# Redesigning an antibody Fv against valyl-tRNA synthetase

The target was valyl-tRNA synthetase from Bacteroidia, possibly a single domain of it.

Target sequence: MIKHIVMFKLIDFPSAEEKLAKMQEIKERLEALKEKIDYLRAIRVDFNVNPVESWDLILTTELDSLEDVARYAAHPDHVAVSKEVIAAVKADRACVDYSF

Starting Fv, numbered sequentially along each chain: VH: EVQLQQSGPELVQPGASVKISCKTSGYIFILQEIHWVKQSHGKSLEWIGGIDNVDGFISYKQSFKDKATLTVDKSSSTAYMELNSLTSEDSAVYYCATNNGPYWGQGTLVTVSA VL: DILLTQSPAILSVSPGERVSFSCRASQSVGNRLHWFQQRINGSPRLLIEYANQRASGIPSRFSGSGSGTDFTLTINSVESEDIADYYCQQRYNLPRTFGSGTKLEIK

The predicted pose of the binder on its target:
């Protein structure tokens, strides 16, 4: 089994309220993929609460293999979320994949 | 081992276009972003833009939006940058790199001659 | 765009000396400031990420410090192989930007 973890740093927003609204939208759209991608074993998005750390979001997913991680990444519903909601506001990304 | 291998040097005339390739190996291509950087002779590095290999979304620096076109070919694990309407100001070394910059291509020299 | 101002443009030092490179951002970038080395005819090489985290394989003589707007790269004891240009980069906001660079020369 693979834990696929992605962190996002978002761009500057005009207000904290607008940033939080976008983060909530990202969370809702990504977590909804659980219902659309049957080999996606788990998915959740969490928000950074530590003000001295600069990553904004963490995406945690579980899949059976790195091949399934690639399938998930290329899945049309995932691509749509990435393109429509995340890509324009993503300033930086980090990722780790580990077996468990 | 991770490698980014760029296409070779280009000598071109003003007004032409060039397409630079960046072939990647040693990692899962679709899980990365590829960023492109310009370095004119004797000058600093300038970020051109980045392309997400998952969805093909492109962020451009505004000054390159009408100059550069970034694409990816998932099947060959290759990223491309096309530069159009070349002028002498486009003569530079162009690099591809992974998102955070631990891996860089060797650079592609583009020379635009009159 | 976030402007990164590097100073001085040229540092000239003897082997074994301690040297420091300055990078100042036009607005706070938190810790999202990174340092690269570029030797003559080489590609950029990541040295320090997130202000103070040495990249894999980078000798311990390299260190970074600072946060917000003022950042420093330090080479504790300069070696001849450290002859290069040094650049800072921010990834706090788009577009990503680099500093103008500092050339290190060995006397």
């Amino acid at each position: 089994m693979i834990k696929h973890i992605v962190m996002f740093k978002l761009i500057d927003f005009p207000s904290a309220e607008e940033k939080l609204a976008k983060m909530q939208e990202i969370k809702e759209r990504l977590e909804a993929l659980k219902e659309k991608i049957d080999y996606l074993r788990a998915i959740r998005v969490d928000f950074n609460v530590n003000p001295v750390e600069s990553w904004d979001l963490i995406l945690t997913t579980e899949l059976d293999s790195l091949e399934d991680v690639a399938r998930y990444a290329a899945h049309p519903d995932h691509v749509a979320v990435s393109k429509e909601v995340i890509a324009a506001v993503k300033a930086d990304r980090a990722c780790v994949d580990y077996s468990f | 081992e991770v490698q980014l291998q760029q296409s070779g040097p280009e000598l071109v005339q003003p007004g032409a276009s060039v397409k630079i390739s960046c072939k990647t190996s040693g990692y899962i291509f679709i899980l990365q972003e590829i960023h492109w950087v310009k370095q004119s002779h004797g000058k600093s590095l300038e970020w051109i833009g980045g392309i997400d290999n998952v969805d093909g979304f492109i962020s451009y620096k505004q000054s390159f939006k009408d100059k550069a076109t970034l694409t990816v070919d998932k099947s060959s694990s290759t990223a491309y940058m096309e530069l159009n309407s070349l002028t002498s100001e486009d003569s530079a070394v162009y690099y591809c790199a992974t998102n955070n910059g631990p891996y860089w291509g060797q650079g592609t020299l583009v020379t635009v001659s009159a | 765009d976030i402007l990164l101002t590097q100073s001085p443009a040229i540092l000239s030092v003897s082997p074994g000396e301690r040297v420091s490179f300055s990078c100042r951002a036009s607005q706070s970038v938190g810790n999202r400031l990174h340092w690269f080395q570029q030797r003559i005819n080489g590609s950029p090489r990541l040295l320090i990420e997130y202000a103070n985290q040495r990249a894999s394989g980078i000798p311990s003589r390299f260190s970074g410090s600072g946060s917000g707007t003022d950042f420093t790269l330090t080479i504790n004891s300069v070696e001849s192989e450290d002859i290069a240009d040094y650049y800072c980069q921010q990834r706090y906001n788009l577009p990503r930007t680099f500093g103008s660079g500092t050339k290190l020369e060995i006397k």

All structures and outcomes here were computed predictions of binding, not measurements.

## Design 1: VH Phe57→Tyr + VH Asn99→Leu + VL Tyr92→Thr + VL Asn93→Arg

These replacements in CDR-H2, CDR-H3 and CDR-L3 underperformed the starting Fv in silico. Neither molecule could be placed reliably on the target, so contacts could not explain the difference. The starting Fv remained the incumbent, the best design so far.

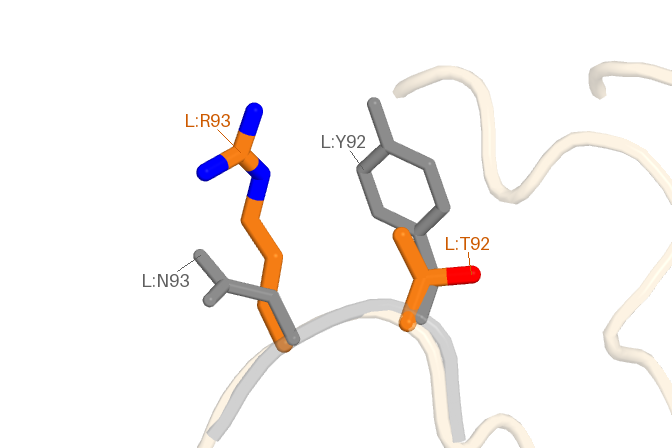
VL Tyr92→Thr + VL Asn93→Arg, with the old binder laid onto the new pose, old side chains gray and new ones orange; target residues, blue elsewhere, were too distant to draw. Only one of the repeated predictions is pictured each time, with dashes for its possible hydrogen bonds; the text counts only contacts that most of the models share.

## Design 2: VH Ile28→Met + VH Leu31→Phe + VL Leu94→Asp

This combination was inferior to the incumbent by the score. It exchanged hydrophobic side chains in CDR-H1 and put a negative charge in CDR-L3. With the binding geometry still uncertain, no structural cause could be assigned, and the replacements were dropped.

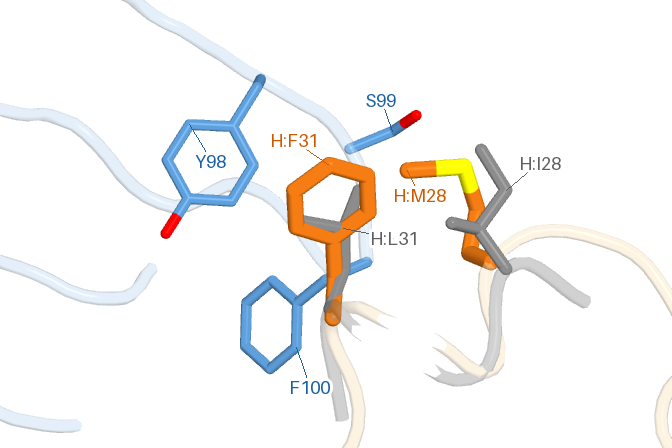
VH Leu31→Phe + VH Ile28→Met near target Tyr98, Ser99 and Phe100, with the old binder laid onto the new pose.

## Design 3: VH Val54→Met + VL Arg32→His

With this pair the modelled interface improved greatly, and the design became the incumbent. A credible pose emerged. In CDR-H2, VH Met54 rested against target Ala73 and His78. In CDR-L1, VL His32 nestled against target Lys9, Trp55 and Asp92 and hydrogen-bonded to Ser54 and Asp92.

Methionine is longer and more flexible than valine, which may have let it reach the helical surface. Histidine offers a compact ring that can both pack and hydrogen-bond, probably without bringing arginine's positive charge near target Lys9. Because the replacements arrived together, neither could take sole credit.

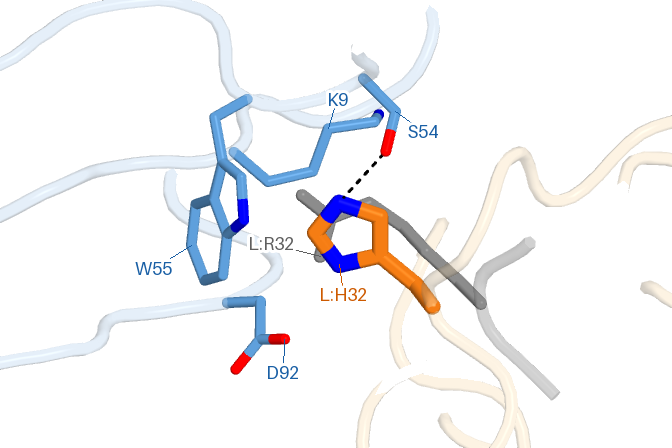
VL Arg32→His among target Lys9, Ser54, Trp55 and Asp92.

## Design 4: VH Gln32→Asn + VH Met54→Val + VL His32→Arg + VL Tyr92→Asn

These four replacements were predicted to be strongly deleterious, and design 3 stood. They reversed both of its changes and removed VL Tyr92, which had lain against target Lys9 and made a backbone hydrogen bond with it. The pose became uncertain again. VH Gln32 had made no lasting contact, so the other three positions were the likelier causes.

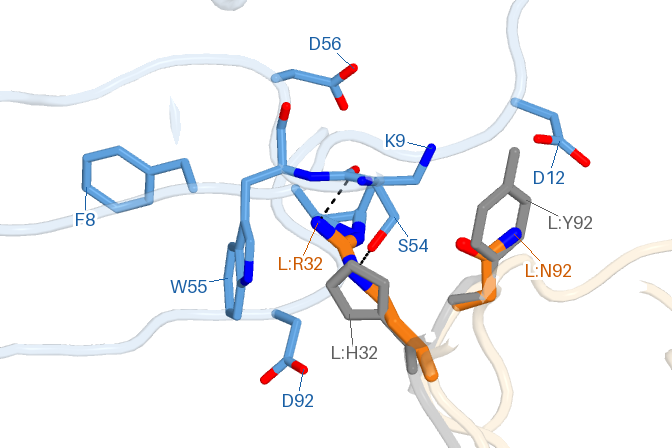
VL His32→Arg + VL Tyr92→Asn with target Lys9, Asp12, Ser54, Trp55 and Asp92.

## Design 5: VH Asp55→Lys + VH Asn99→Lys

The design with two new lysines underperformed badly in silico and was discarded. VH Asp55 had hydrogen-bonded to target Ser82 and leaned on Lys83, while VH Asn99 had grazed target Arg93. Both replacements thus put positive charge near basic target residues. Repulsion was a plausible explanation, though no dependable pose remained to support it.

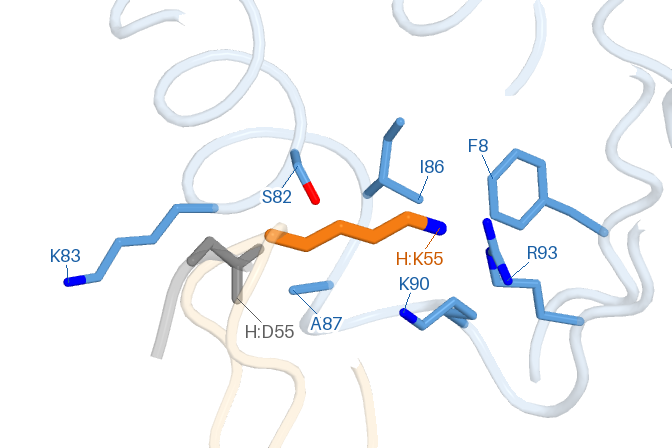
VH Asp55→Lys laid onto the earlier pose, near target Ser82, Lys83, Lys90 and Arg93.

## Design 6: VH Ile30→Val + VH Pro102→Val + VL Asn31→Ile + VL Arg91→Gln

This set outperformed design 3 in silico, and all four replacements passed into the new incumbent. In CDR-L3, VL Gln91 traded arginine's salt bridge with target Asp92 for a hydrogen bond while staying packed against it. VL Tyr50 also gained packing against that aspartate.

Other contacts were given up. VH Val30 lost isoleucine's contact with target Ala74, and VL Ile31 only skimmed target Ser54 and Trp55, where asparagine had hydrogen-bonded to Ser54. VH position 102 had no persistent contact before or after. A better fit around target Asp92 may have outweighed the losses, but no replacement was tested alone.

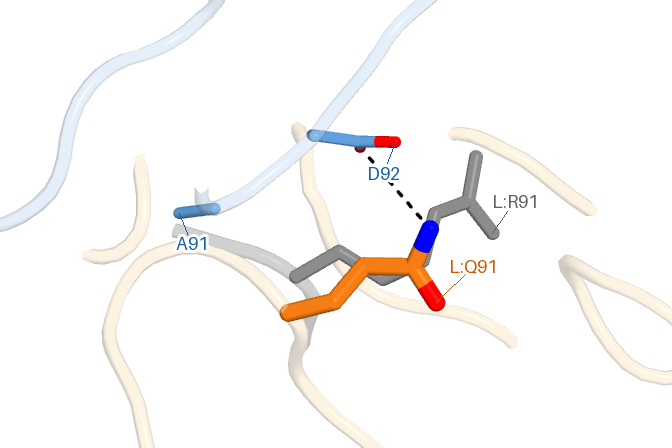
VL Arg91→Gln beside target Ala91 and Asp92.

## Design 7: VH Asp55→Tyr + VL Gly30→Lys + VL Tyr92→Leu

The modelled interface deteriorated sharply with these replacements, leaving design 6 in place. VH Asp55 had supplied a hydrogen bond to target Ser82, VL Gly30 had brushed target Ser54, and VL Tyr92 had engaged target Lys9. Added bulk at the first two sites or loss of the aromatic ring could have mattered, but the new placement was too uncertain to tell.

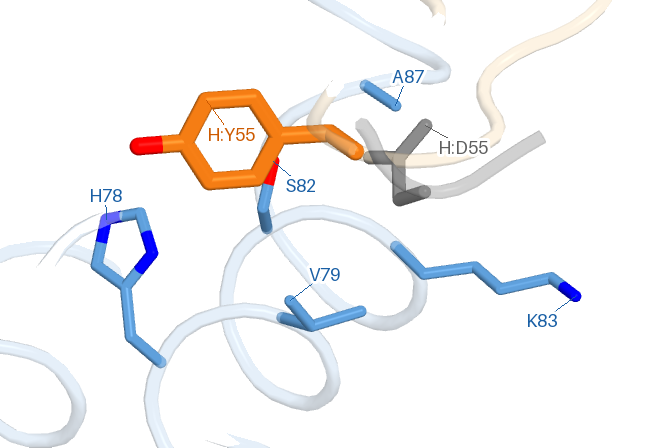
VH Asp55→Tyr laid onto the earlier pose, near target Val79, Ser82 and Lys83.

## Design 8: VL His32→Arg + VL Gln91→Arg + VL Tyr92→Asn

This VL trio was far inferior by the score and was not kept. VL Arg32 formed a salt bridge with target Asp92, but lost histidine's packing against Trp55 and sat close to the like charge of Lys9. VL Arg91 lost glutamine's hold on target Asp92, and VL Asn92 made only glancing contact with target Lys9 and Ala91.

The effects spread: VL Gln27 and VL Asn93 lost their hydrogen bonds to target Asp12, although VH Leu31 gained contact with target Val69. The new salt bridge apparently could not compensate for the disrupted network around it.

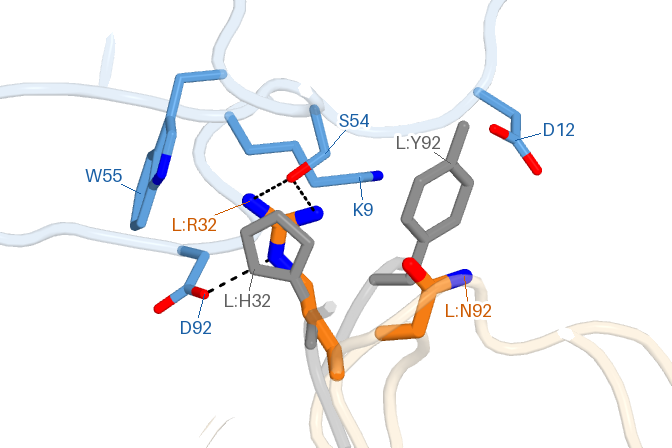
VL His32→Arg + VL Tyr92→Asn among target Lys9, Asp12, Ser54, Trp55 and Asp92.

## Design 9: VH Asn99→Gln + VL Tyr92→Asn

These two replacements were predicted to be harmful, so the incumbent stayed. The longer VH Gln99 reached the backbone of target Arg93 with a hydrogen bond, and VH Asp55 gained packing against target Val79. VL Asn92 kept the backbone hydrogen bond to target Lys9 and exchanged tyrosine's packing for further hydrogen bonding. Losing the ring may have cost more than these gains repaid, since polar groups must give up water to bond with each other.

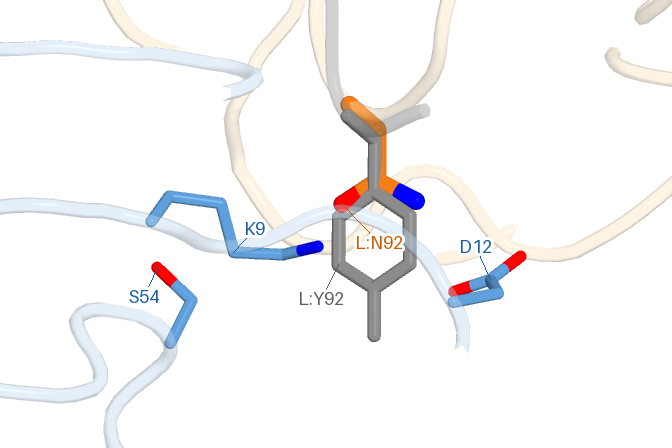
VL Tyr92→Asn with target Lys9, Asp12 and Ser54.

## Design 10: VH Glu33→Asp + VH Met54→Val + VL His32→Arg + VL Gln91→Arg

In silico, this design greatly underperformed the incumbent and was set aside. Three replacements restored starting residues at positions that had contacted target Ala73, His78 and the patch around Asp92. The fourth shortened VH Glu33 in CDR-H1, a salt-bridge partner of target Lys90. Aspartate keeps the charge with less reach, but without a trustworthy pose its effect could not be read.

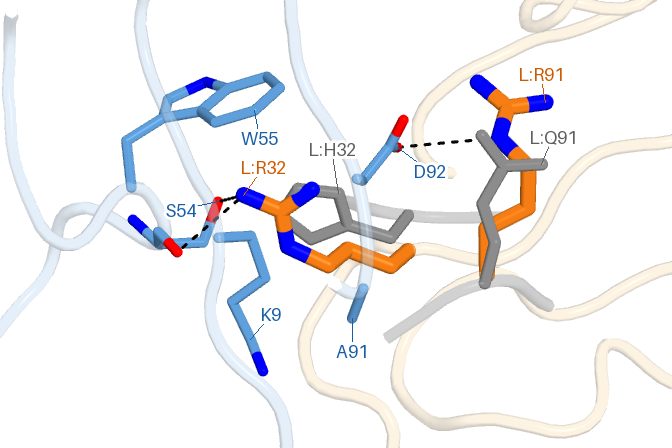
VL His32→Arg + VL Gln91→Arg near target Lys9, Ser54, Trp55 and Asp92.

## Design 11: VH Asp52→Ser + VH Asp55→Phe + VL Tyr50→Ile

These CDR-H2 and CDR-L2 replacements were predicted to be very harmful, and none was retained. VH Asp52 had formed a salt bridge with target Lys90, and VH Asp55 a hydrogen bond with target Ser82. VL Tyr50 had pressed against target Trp55 and Asp92 while hydrogen-bonding to the latter. Stripping polar partners from both chains at once may explain why the Fv no longer settled into a defined position.

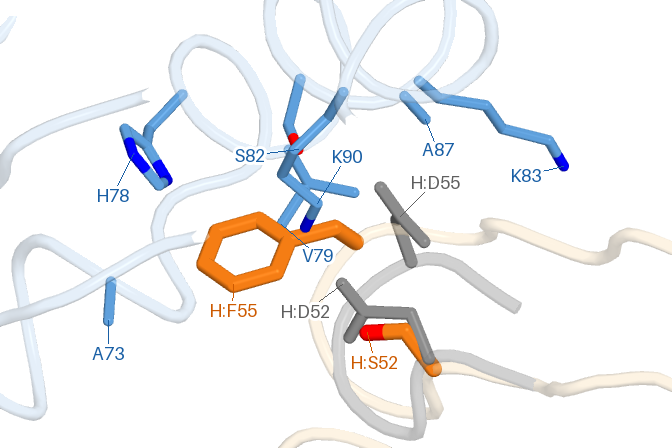
VH Asp55→Phe + VH Asp52→Ser laid onto the earlier pose, near target Ser82, Lys83 and Lys90.

## Design 12: VH Met54→Val + VL His32→Arg + VL Gln91→Arg

The triple reversion was far inferior by the score, and design 6 remained the incumbent. It repeated design 10 with VH Glu33 intact and still yielded no reliable pose, so shortening that glutamate was not needed for a large loss. The methionine, histidine and glutamine mattered as a group, and the other replacements from design 6 could not make up for their absence.

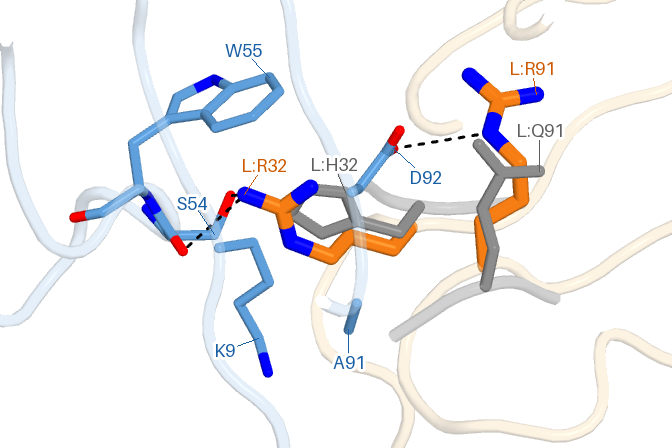
VL His32→Arg + VL Gln91→Arg with target Lys9, Trp55, Ala91 and Asp92.

## Design 13: VH Asp52→Glu + VH Asp55→Ser + VH Asn99→His

Together these VH replacements were predicted to be beneficial, and the design succeeded design 6 as incumbent. VH Glu52 kept the salt bridge with target Lys90 and, with its extra methylene, also hydrogen-bonded to Ser82. It thereby took over the role of VH Asp55, whose serine successor only lightly touched target Val79 and Lys83.

In CDR-H3, VH His99 turned a marginal contact into hydrogen bonds with target Asp92 and the backbone of Arg93. VH Met54 also gained packing against target Ala74 and Val79. Longer polar reach and a closer fit to the helical surface probably contributed, though their shares could not be separated.

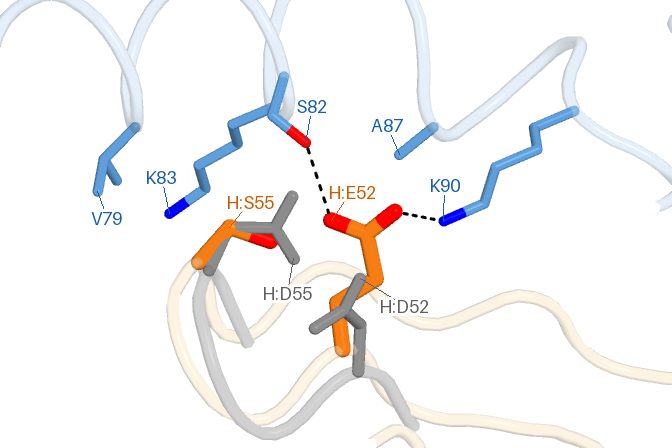
VH Asp55→Ser + VH Asp52→Glu beside target Val79, Ser82, Lys83 and Lys90.

## Design 14: VH Phe57→Ile + VL Gln27→Asp + VL Tyr92→Leu

With these replacements the modelled interface deteriorated severely, and design 13 stood. VH Phe57 had covered target Ala87 and Ala88, VL Gln27 had hydrogen-bonded to target Asp12, and VL Tyr92 had lain against target Lys9. Branched side chains may have substituted poorly for flat rings, and VL Asp27 may have repelled target Asp12. The unresolved pose left both ideas tentative.

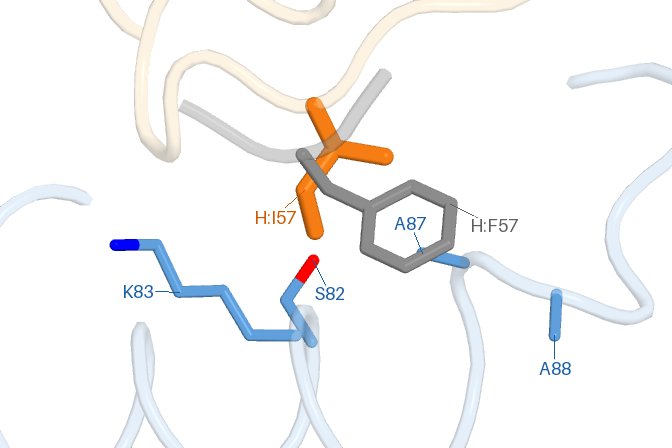
VH Phe57→Ile with target Ser82, Lys83, Ala87 and Ala88.

## Design 15: VH Glu52→Tyr + VH Ser55→Ala + VL Leu94→Ile

This combination was predicted to be highly deleterious and was dropped. No convincing placement survived. Tyrosine could not reproduce the salt bridge from VH Glu52 to target Lys90, and may also have missed Ser82, making it the leading suspect. The milder changes, at the lightly engaged VH Ser55 and at VL Leu94 against target Ile11, could not be cleared.

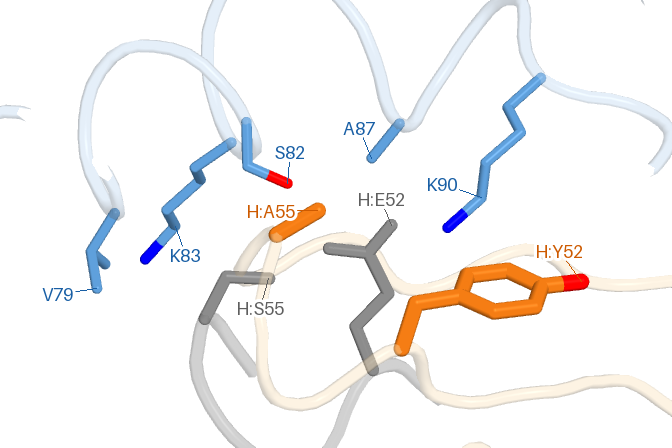
VH Glu52→Tyr + VH Ser55→Ala laid onto the earlier pose, near target Ser82, Lys83 and Lys90.

## Design 16: VH Ser55→Asn + VL Tyr50→Arg + VL Leu94→Asn

The design underperformed the incumbent by a wide margin in silico and was not adopted. VH Asn55 hydrogen-bonded to target Ser82 and met Lys83, but VH Glu52 lost its own bond to that serine. VL Arg50 stayed against target Trp55, replaced tyrosine's contacts with Asp92 by a salt bridge, and bonded to the Arg93 backbone. VL Asn94 still contacted target Ile11.

These contacts did not readily explain so large a loss. Burying a charge, or setting a polar amide against isoleucine, may have carried a desolvation cost.

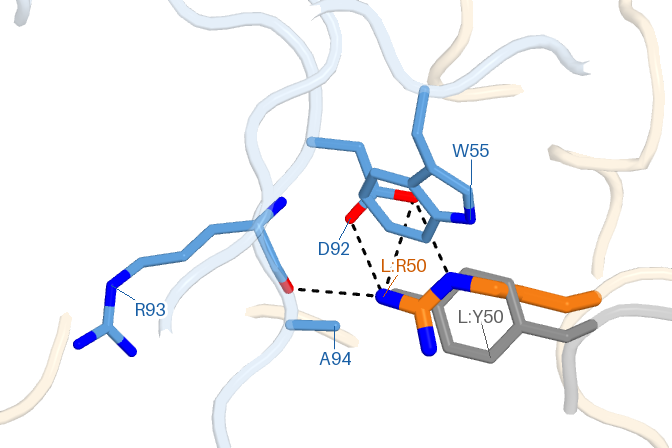
VL Tyr50→Arg near target Trp55, Asp92 and Arg93.

## Design 17: VH Met54→Val + VL His32→Arg + VL Gln91→Arg + VL Asn93→Ser

By the score, this set was much inferior to the incumbent. VH Val54 scarcely reached target Ala73, Ala74 and Val79. VL Arg32 gained a salt bridge with target Asp92 but lost Trp55, and VL Arg91 gave up glutamine's contacts with that aspartate. VL Ser93 kept none of asparagine's hold on target Asp12.

VL Gln27 and VL Tyr92 also lost their hydrogen bonds, and VL Leu94 left target Ile11. Meanwhile CDR-H1 picked up target Leu66, Val69 and Ala70, suggesting that the Fv had shifted at the expense of its VL contacts.

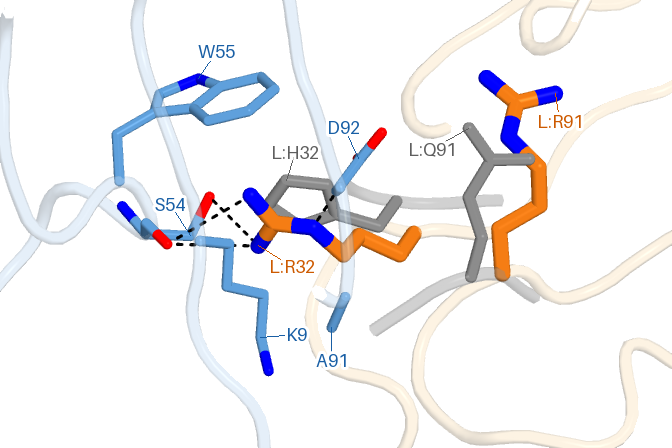
VL His32→Arg + VL Gln91→Arg among target Lys9, Ser54, Trp55, Ala91 and Asp92.

## What the predictions favored

Design 13 was the best overall and far superior to the starting Fv by the score, although its predicted interface was only moderately confident. It carried VH Ile30→Val + Asp52→Glu + Val54→Met + Asp55→Ser + Asn99→His + Pro102→Val, and VL Asn31→Ile + Arg32→His + Arg91→Gln.

Final sequence: VH: EVQLQQSGPELVQPGASVKISCKTSGYIFVLQEIHWVKQSHGKSLEWIGGIENMSGFISYKQSFKDKATLTVDKSSSTAYMELNSLTSEDSAVYYCATHNGVYWGQGTLVTVSA VL: DILLTQSPAILSVSPGERVSFSCRASQSVGIHLHWFQQRINGSPRLLIEYANQRASGIPSRFSGSGSGTDFTLTINSVESEDIADYYCQQQYNLPRTFGSGTKLEIK

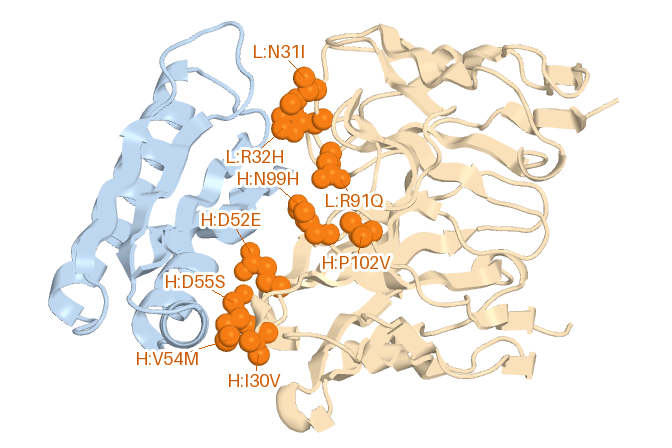
The final complex, with the target pale blue, the binder pale orange and side chains that differ from the start as orange spheres.

Along the target's helical surface, the predictions favored a long, flexible hydrophobe at VH 54 against Ala73, Ala74 and Val79, and an aromatic ring at VH 57 over Ala87 and Ala88. Acidic residues at VH 33 and VH 52 paired with target Lys90, and glutamate at VH 52 also reached target Ser82 when VH 55 was a small serine.

Around target Asp92, they favored largely neutral hydrogen-bonding partners: VL His32, VL Tyr50, VL Gln91 and VH His99, the first two also packing against target Trp55. Completing the interface were the ring of VL Tyr92 on target Lys9, hydrophobic VL Leu94 on target Ile11, and the amides of VL Gln27 and VL Asn93 at target Asp12.

The predictions disfavored designs with arginine at VL 32, 50 or 91, even where it formed a salt bridge. They also disfavored lysine or an aromatic at VH 55, valine at VH 54, and loss of the VH 52 acid or the VL 92 tyrosine. Because replacements came in groups, each preference was an inference from combinations.